Scientist: The target is the DUF4367 domain-containing protein from Compostibacillus humi, possibly just one domain of it: MDKAKEIFQDETPVNVNYEAEDFSLYVPKRFDINSADEHNVILQDGDQKYIVFYNELEDSRSKLHYNEAKTIGTLAFEAFEDEGKFGYIRIMPDEGEGYEIQVGIGGVKITTLTKKGNMEKDAEEMMNIAKSIVANS

The starting design is a 92-residue minibinder: EDEDEDEEERTKRRLARIIRSQFEFNIKAGGNFDQYIEEYFSSEEFDAKIEGLNVEGLLDLLLKLQRLEVKIQKKLKQEKKRRKRSRRRDRR

Backbone model:
């Protein structure tokens, strides 16, 4: 996924615009907040949900979720790394025309079930959201 | 109508798969989980629980399992720190 890698590598800051209970994140304008708790935010765009998970105990270079994500039958599974963070994208096939997309950066993991036509846009948005996540003080 | 039912059932199957993966990860990460918890994960009772939930219930369960991941990692980090302090005292 070339777009996900480009977004991961882009050093332009992604500014937060929503403060959840224990962390803050960037929420794209087209998304609504469905629900939130101390580690999760569910975003939605119409009927599609995005499950944002943040474990603040893992730093930005953690490979914990990447190692969890290893499985057989992936359509794409690619890791990204720079000096400050470790990230990945995993795309799983699904029945019919759907896909499961998961992106992660350190302690952040975002999962969605998407249709084929949205896959590149979803990967780009999800990586931007993941880059933005910061623990509240 | 029929397509809506197929989509909901598809979504439930997708969520069930994610839940089982997260649960398996939590058990493996815990390291000290006894056989009782592993047997429950493999049990017909757990399977029936998953099948009895609607999409909202499956999402709620997934979020609970993700919160559990944080608790497990917190406990593992605390145990690591306790072991380091114990080794330092033993050397005195």
């Amino acid at each position: 996924m070339d777009k996900a890698k480009e977004i991961f590598q882009d050093e332009t800051p992604v500014n937060v615009n929503y403060e959840a209970e224990d962390f803050s994140l960037y929420v794209p304008k087209r998304f609504d907040i469905n629900s939130a708790d101390e580690h999760n935010v569910i975003l939605q765009d119409g009927d599609q949900k995005y499950i944002v998970f943040y474990n603040e105990l893992e730093d930005s270079r953690s490979k914990l979720h990447y190692n969890e994500a290893k499985t057989i039958g992936t359509l794409a599974f690619e890791a990204f790394e720079d000096e400050g963070k470790f990230g990945y994208i995993r795309i799983m096939p699904d029945e019919g025309e759907g896909y499961e997309i998961q992106v992660g950066i350190g302690g952040v993991k975002i999962t969605t079930l998407t249709k084929k036509g949205n896959m590149e846009k979803d990967a780009e948005e999800m990586m931007n959201i993941a880059k933005s996540i910061v623990a509240n003080s | 109508e029929d397509e809506d039912e197929d989509e909901e059932e598809r979504t439930k199957r997708r969520l069930a798969r994610i839940i089982r993966s997260q649960f398996e990860f939590n058990i493996k990460a815990g390291g000290n989980f006894d056989q009782y918890i592993e047997e429950y994960f493999s049990s017909e009772e757990f399977d029936a629980k998953i099948e009895g939930l609607n999409v909202e219930g499956l999402l709620d369960l997934l979020l609970k399992l993700q919160r559990l991941e944080v608790k497990i990692q917190k406990k593992l980090k605390q145990e690591k720190k306790r072991r380091k302090r114990s080794r330092r005292r033993d050397r005195r």

How does it sit?

Colleague: The structures are computed, and every effect on binding comes from a calculation rather than an experiment. Binder helix 4 lays L59, L63 and V70 across a largely strand-built target surface that includes I42, I51 and F53. On binder helix 1, R13, R14 and R17 form salt bridges with target D94 and E95.

Scientist: What does the first round, R10->I in helix 1, do?

Colleague: Predicted affinity increases. The arginine has no lasting target contact, whereas isoleucine rests against target E95, perhaps because a compact nonpolar side chain settles more readily there. This becomes the running best.

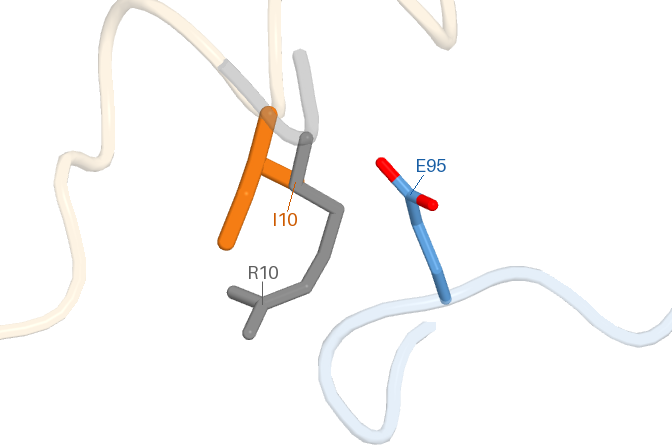
R10->I beside target E95, with the old side chain gray, the new one orange and target residues blue. In every panel, a dashed line is a polar contact in that particular model; a bond that most other predictions lack is treated as absent in the text.

Scientist: And R92->Q, at the binder's C-terminus?

Colleague: It ranks lower and is dropped. Neither side chain holds on to the target, so local contacts don't explain the result.

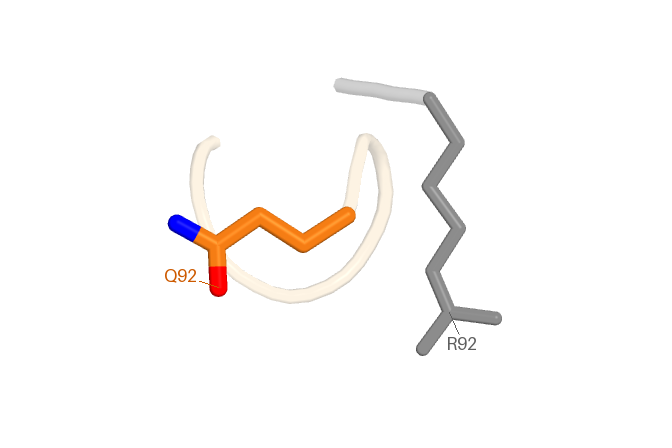
R92->Q, with the old binder laid onto the new pose and no target residue near enough to draw.

Scientist: What about R14->G + K77->Y, in helices 1 and 4?

Colleague: Predicted affinity increases, and both carry forward. Binder R14 gives up its salt bridge to target D94 and hydrogen bonds to the Y99 and T114 backbone, leaving glycine to graze D94 and L113. Tyrosine loses the lysine's hold on target L57, while binder E5 gains backbone hydrogen bonds with target E97. Removing a long side chain may let helix 1 reseat, but neither substitution can be credited alone.

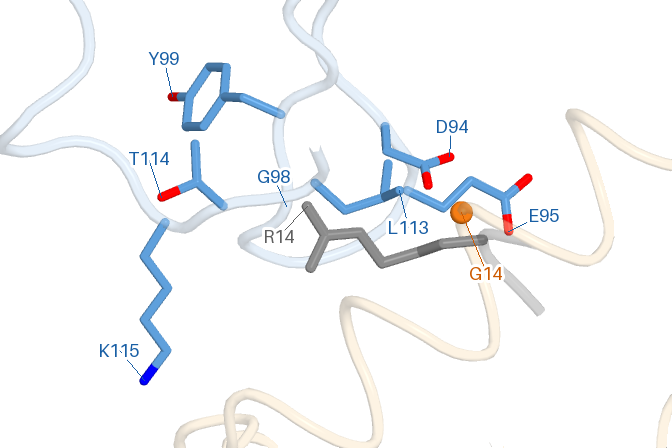
R14->G amid target D94, E95, Y99, L113 and T114.

Scientist: How does T11->K fare in helix 1?

Colleague: Predicted affinity decreases sharply, so threonine stays. It only brushes target D47 and L113, while lysine hydrogen-bonds to the D47 backbone. Despite that bond, a long charged side chain may fit poorly here.

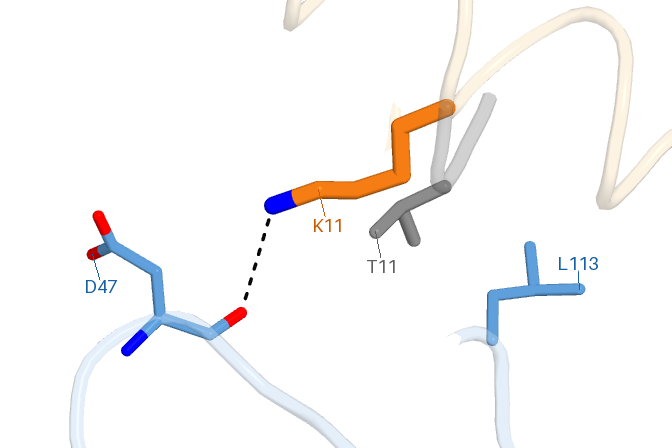
T11->K near target D47 and L113.

Scientist: And L63->M in helix 4?

Colleague: It ranks about level and isn't adopted. Leucine lies against target N40 and I42; methionine keeps both, reaches S35, A36 and D37, and adds a backbone hydrogen bond with N40. Either hydrophobic side chain apparently fills this site adequately.

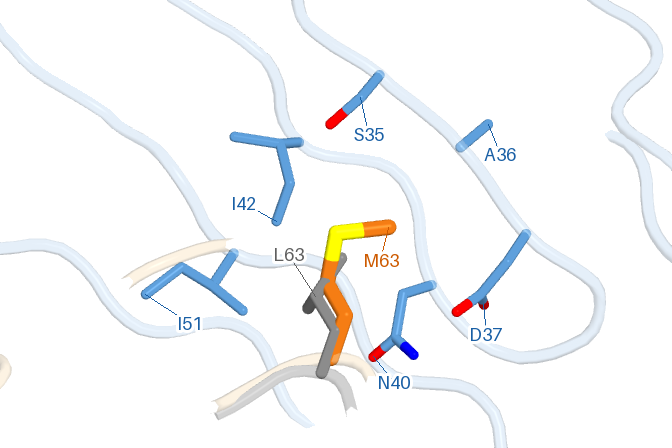
L63->M among target S35, A36, D37, N40 and I42.

Scientist: What about Q73->T, further along that helix?

Colleague: Predicted affinity holds steady, and glutamine stays. It hydrogen-bonds to target N55 and E58 and leans on L57. Threonine keeps all but the E58 bond, which suggests that bond is dispensable.

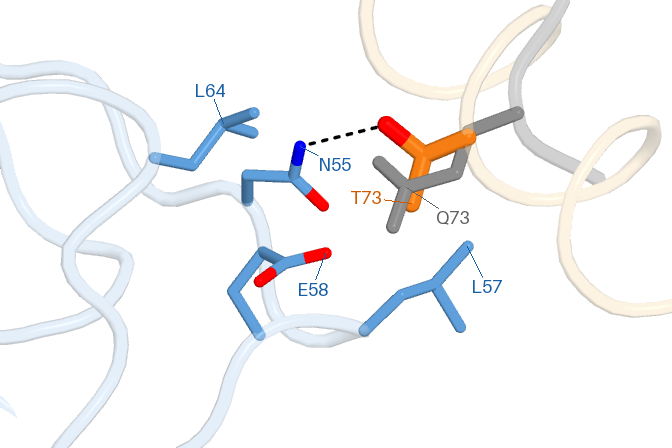
Q73->T beside target N55, L57 and E58.

Scientist: And the two together, L63->M + Q73->T?

Colleague: The pair ranks about the same as the running best, which stands. Methionine again spreads toward target D37, and threonine retains N55 and L57. Binder E5 loses its bonds to target E97 with no net cost, so those look nonessential.

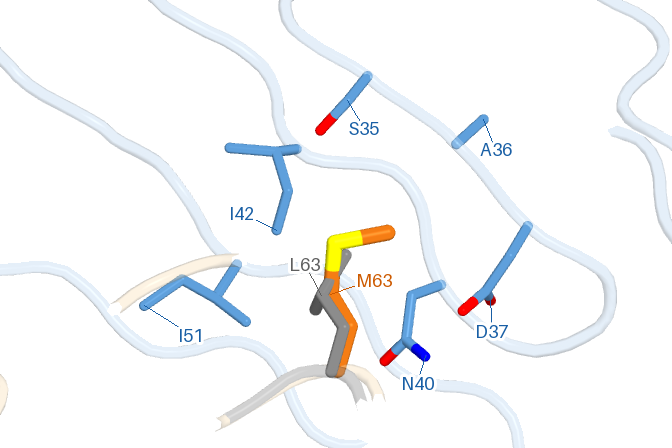
L63->M, from the paired substitution, near target A36, D37, N40 and I42.

Scientist: What does Q73->H do?

Colleague: Predicted affinity decreases, so it is discarded. Histidine preserves the hydrogen bonds to target N55 and E58, but binder V70 loses touch with target L57. The rigid ring may disturb neighbouring packing in a way glutamine and threonine don't.

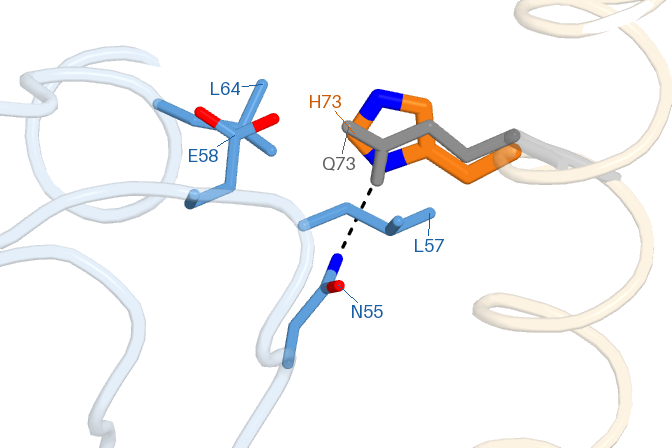
Q73->H beside target N55, L57 and E58.

Scientist: How about D4->F, in the N-terminal loop?

Colleague: The ranking hardly moves, and aspartate remains. Phenylalanine removes a like-charge pairing with target E97 but scarcely contacts it. That repulsion probably costs little in a loop.

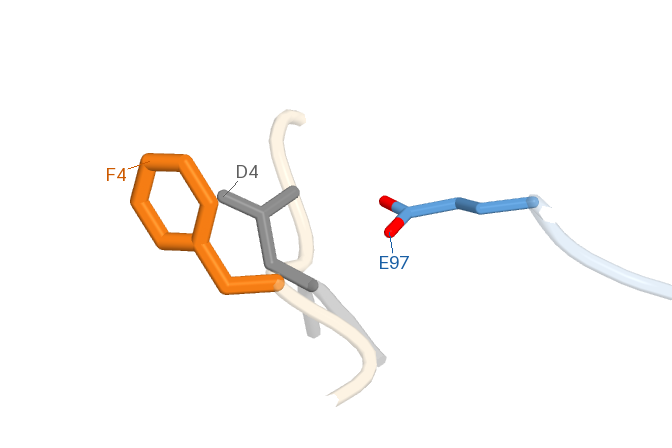
D4->F near target E97.

Scientist: And R67->H in helix 4?

Colleague: It ranks lower, so arginine is retained. Both side chains lie along target D37, E38 and H39, but the salt bridge to D37 becomes a hydrogen bond. Histidine is mostly uncharged at neutral pH, so this acidic spot likely prefers a full positive charge.

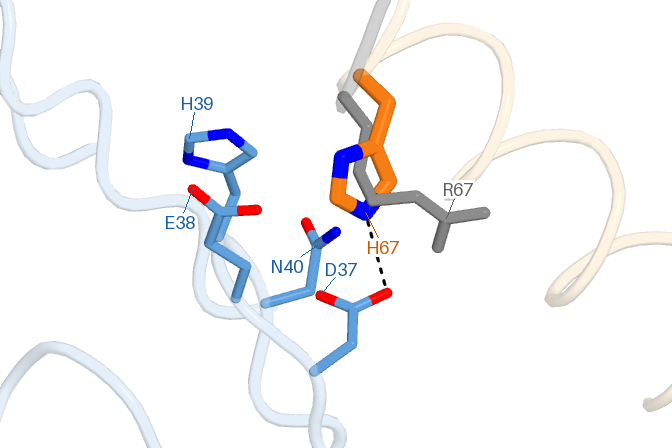
R67->H against target D37, E38 and H39.

Scientist: What happens with T11->E + S21->R, both in helix 1?

Colleague: Predicted affinity decreases, and neither is kept. Glutamate forms a salt bridge with target K49. Arginine, replacing a serine with no regular partner, bridges to target E100 but also approaches the positive R90. New salt bridges evidently guarantee nothing, and either substitution could be responsible.

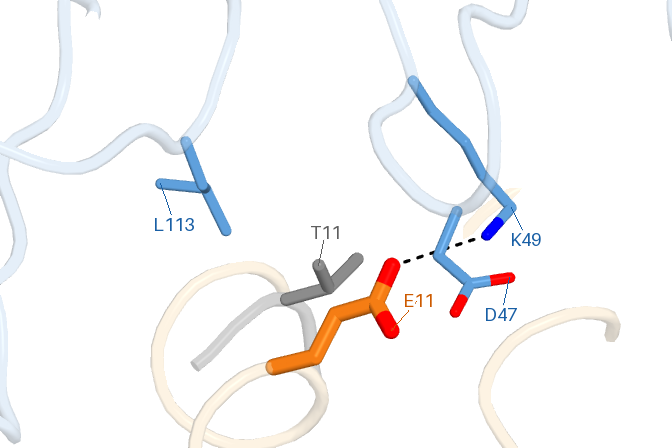
T11->E near target D47, K49 and L113.

Scientist: And T11->E + Q73->T?

Colleague: This ranks far lower and is set aside. Glutamate again pairs with target K49, while threonine keeps N55 and L57. Since Q73->T alone is neutral, suspicion falls on position 11, though the two could interact.

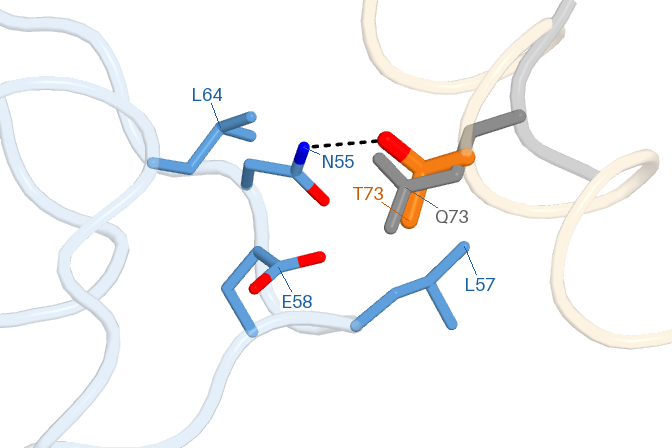
Q73->T, made together with T11->E, beside target N55, L57 and E58.

Scientist: What about T11->E + L63->M?

Colleague: Predicted affinity decreases, leaving the running best in place. Glutamate now only skims target D47, K49 and L113, and methionine makes the contacts it makes alone. Together with the lysine result, this suggests position 11 dislikes longer side chains of either charge.

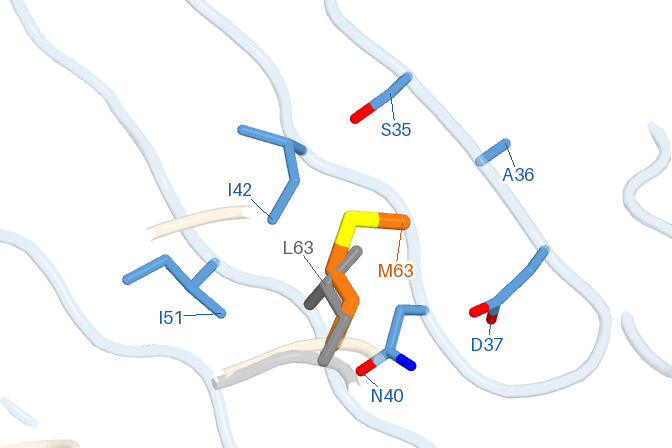
L63->M, made together with T11->E, among target S35, A36, D37, N40 and I42.

Scientist: How does E7->L in helix 1 compare?

Colleague: Predicted affinity is essentially unchanged, so it isn't carried forward. Glutamate sits at the fringe of target D47 and K115, while leucine nestles against D47 and Q48. These polar neighbours may offer a hydrophobic side chain little reward.

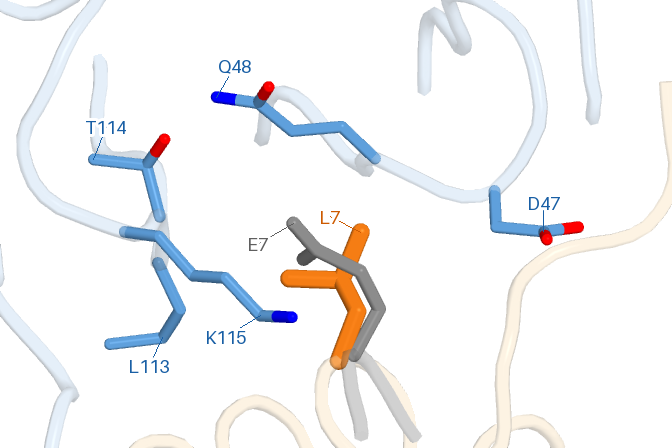
E7->L near target D47, Q48 and K115.

Scientist: And R13->Y + I18->T, in the same helix?

Colleague: The design ranks much lower, and both are dropped. Tyrosine lies against target D94 and E95 but lacks the arginine's hydrogen bond to the E95 backbone. Threonine trades the isoleucine's packing with target E100 and L113 for a hydrogen bond to E100. Losing positive charge by an acidic patch, losing nonpolar contact, or both could account for it.

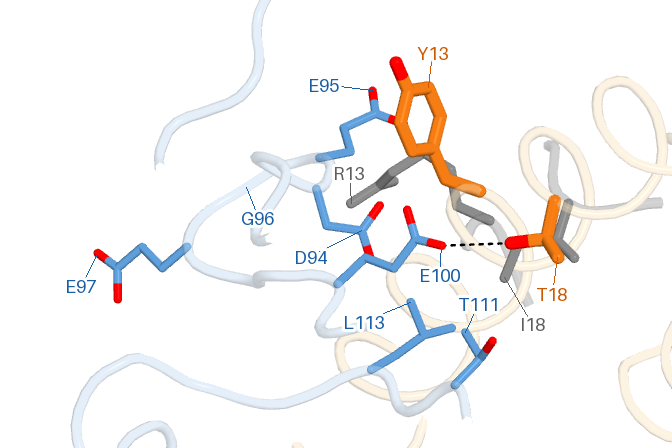
R13->Y + I18->T near target D94, E95, E100 and L113.

Scientist: What about R17->E + Q73->L, in helices 1 and 4?

Colleague: Predicted affinity decreases steeply, and the pair is rejected. The modelled complex is too uncertain for new contacts to be read. In the running best, binder R17 forms salt bridges with target D94 and E100, which glutamate would presumably repel, and leucine cannot make glutamine's side-chain hydrogen bonds. The two effects can't be separated.

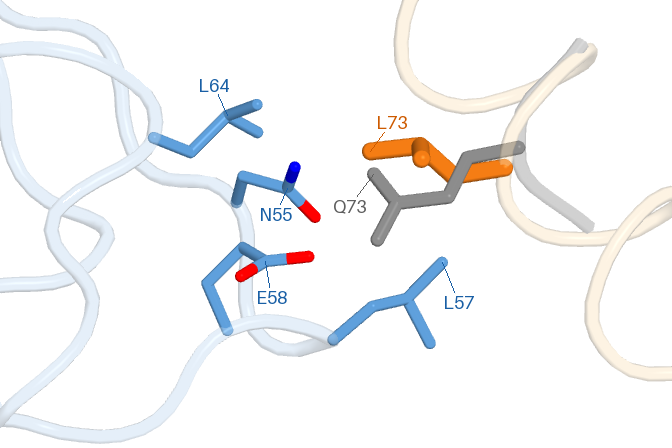
Q73->L near target N55, L57 and E58.

Scientist: Which design is best overall?

Colleague: The one carrying R10->I + R14->G + K77->Y, which ranks far above the start and has a confidently predicted interface: EDEDEDEEEITKRGLARIIRSQFEFNIKAGGNFDQYIEEYFSSEEFDAKIEGLNVEGLLDLLLKLQRLEVKIQKKLYQEKKRRKRSRRRDRR

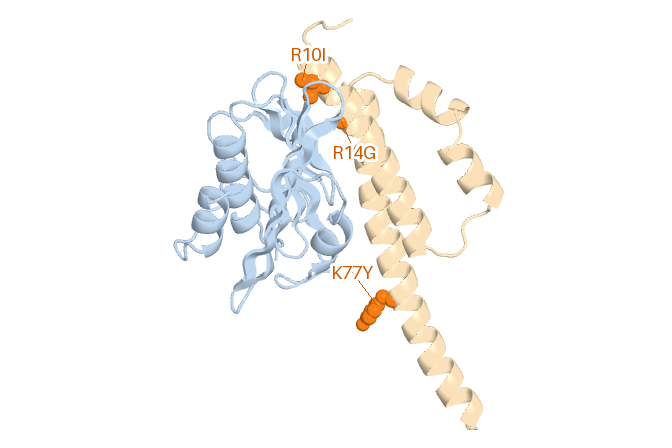
The final complex, with the target pale blue, the binder pale orange and side chains that differ from the start as orange spheres.

Scientist: So what does this target want from a binder?

Colleague: The predictions favor a hydrophobic face on binder helix 4, with L59, L62, L63 and V70 covering target I42, I51, F53 and L57, though of these only position 63 is varied, and it also accepts methionine. Polar residues flank that face: Q66 bonds to target N40, R67 supplies positive charge to target D37, and position 73 takes glutamine or threonine beside target N55.

On helix 1, they favor isoleucine at 10, now against target E97, G98 and K115, and a small threonine at 11. Glycine at 14 is supported only together with tyrosine at 77. Paired substitutions also argue for keeping R13 and R17 by the target's acidic D94, E95 and E100, and nonpolar I18 against target L113.

They disfavor lysine and probably glutamate at binder position 11, histidine at 67 or 73, and, for unclear reasons, glutamine at 92. Hydrophobic side chains at 4 or 7 bring no predicted gain, and an extra hydrogen bond or salt bridge is no reason by itself to expect tighter binding.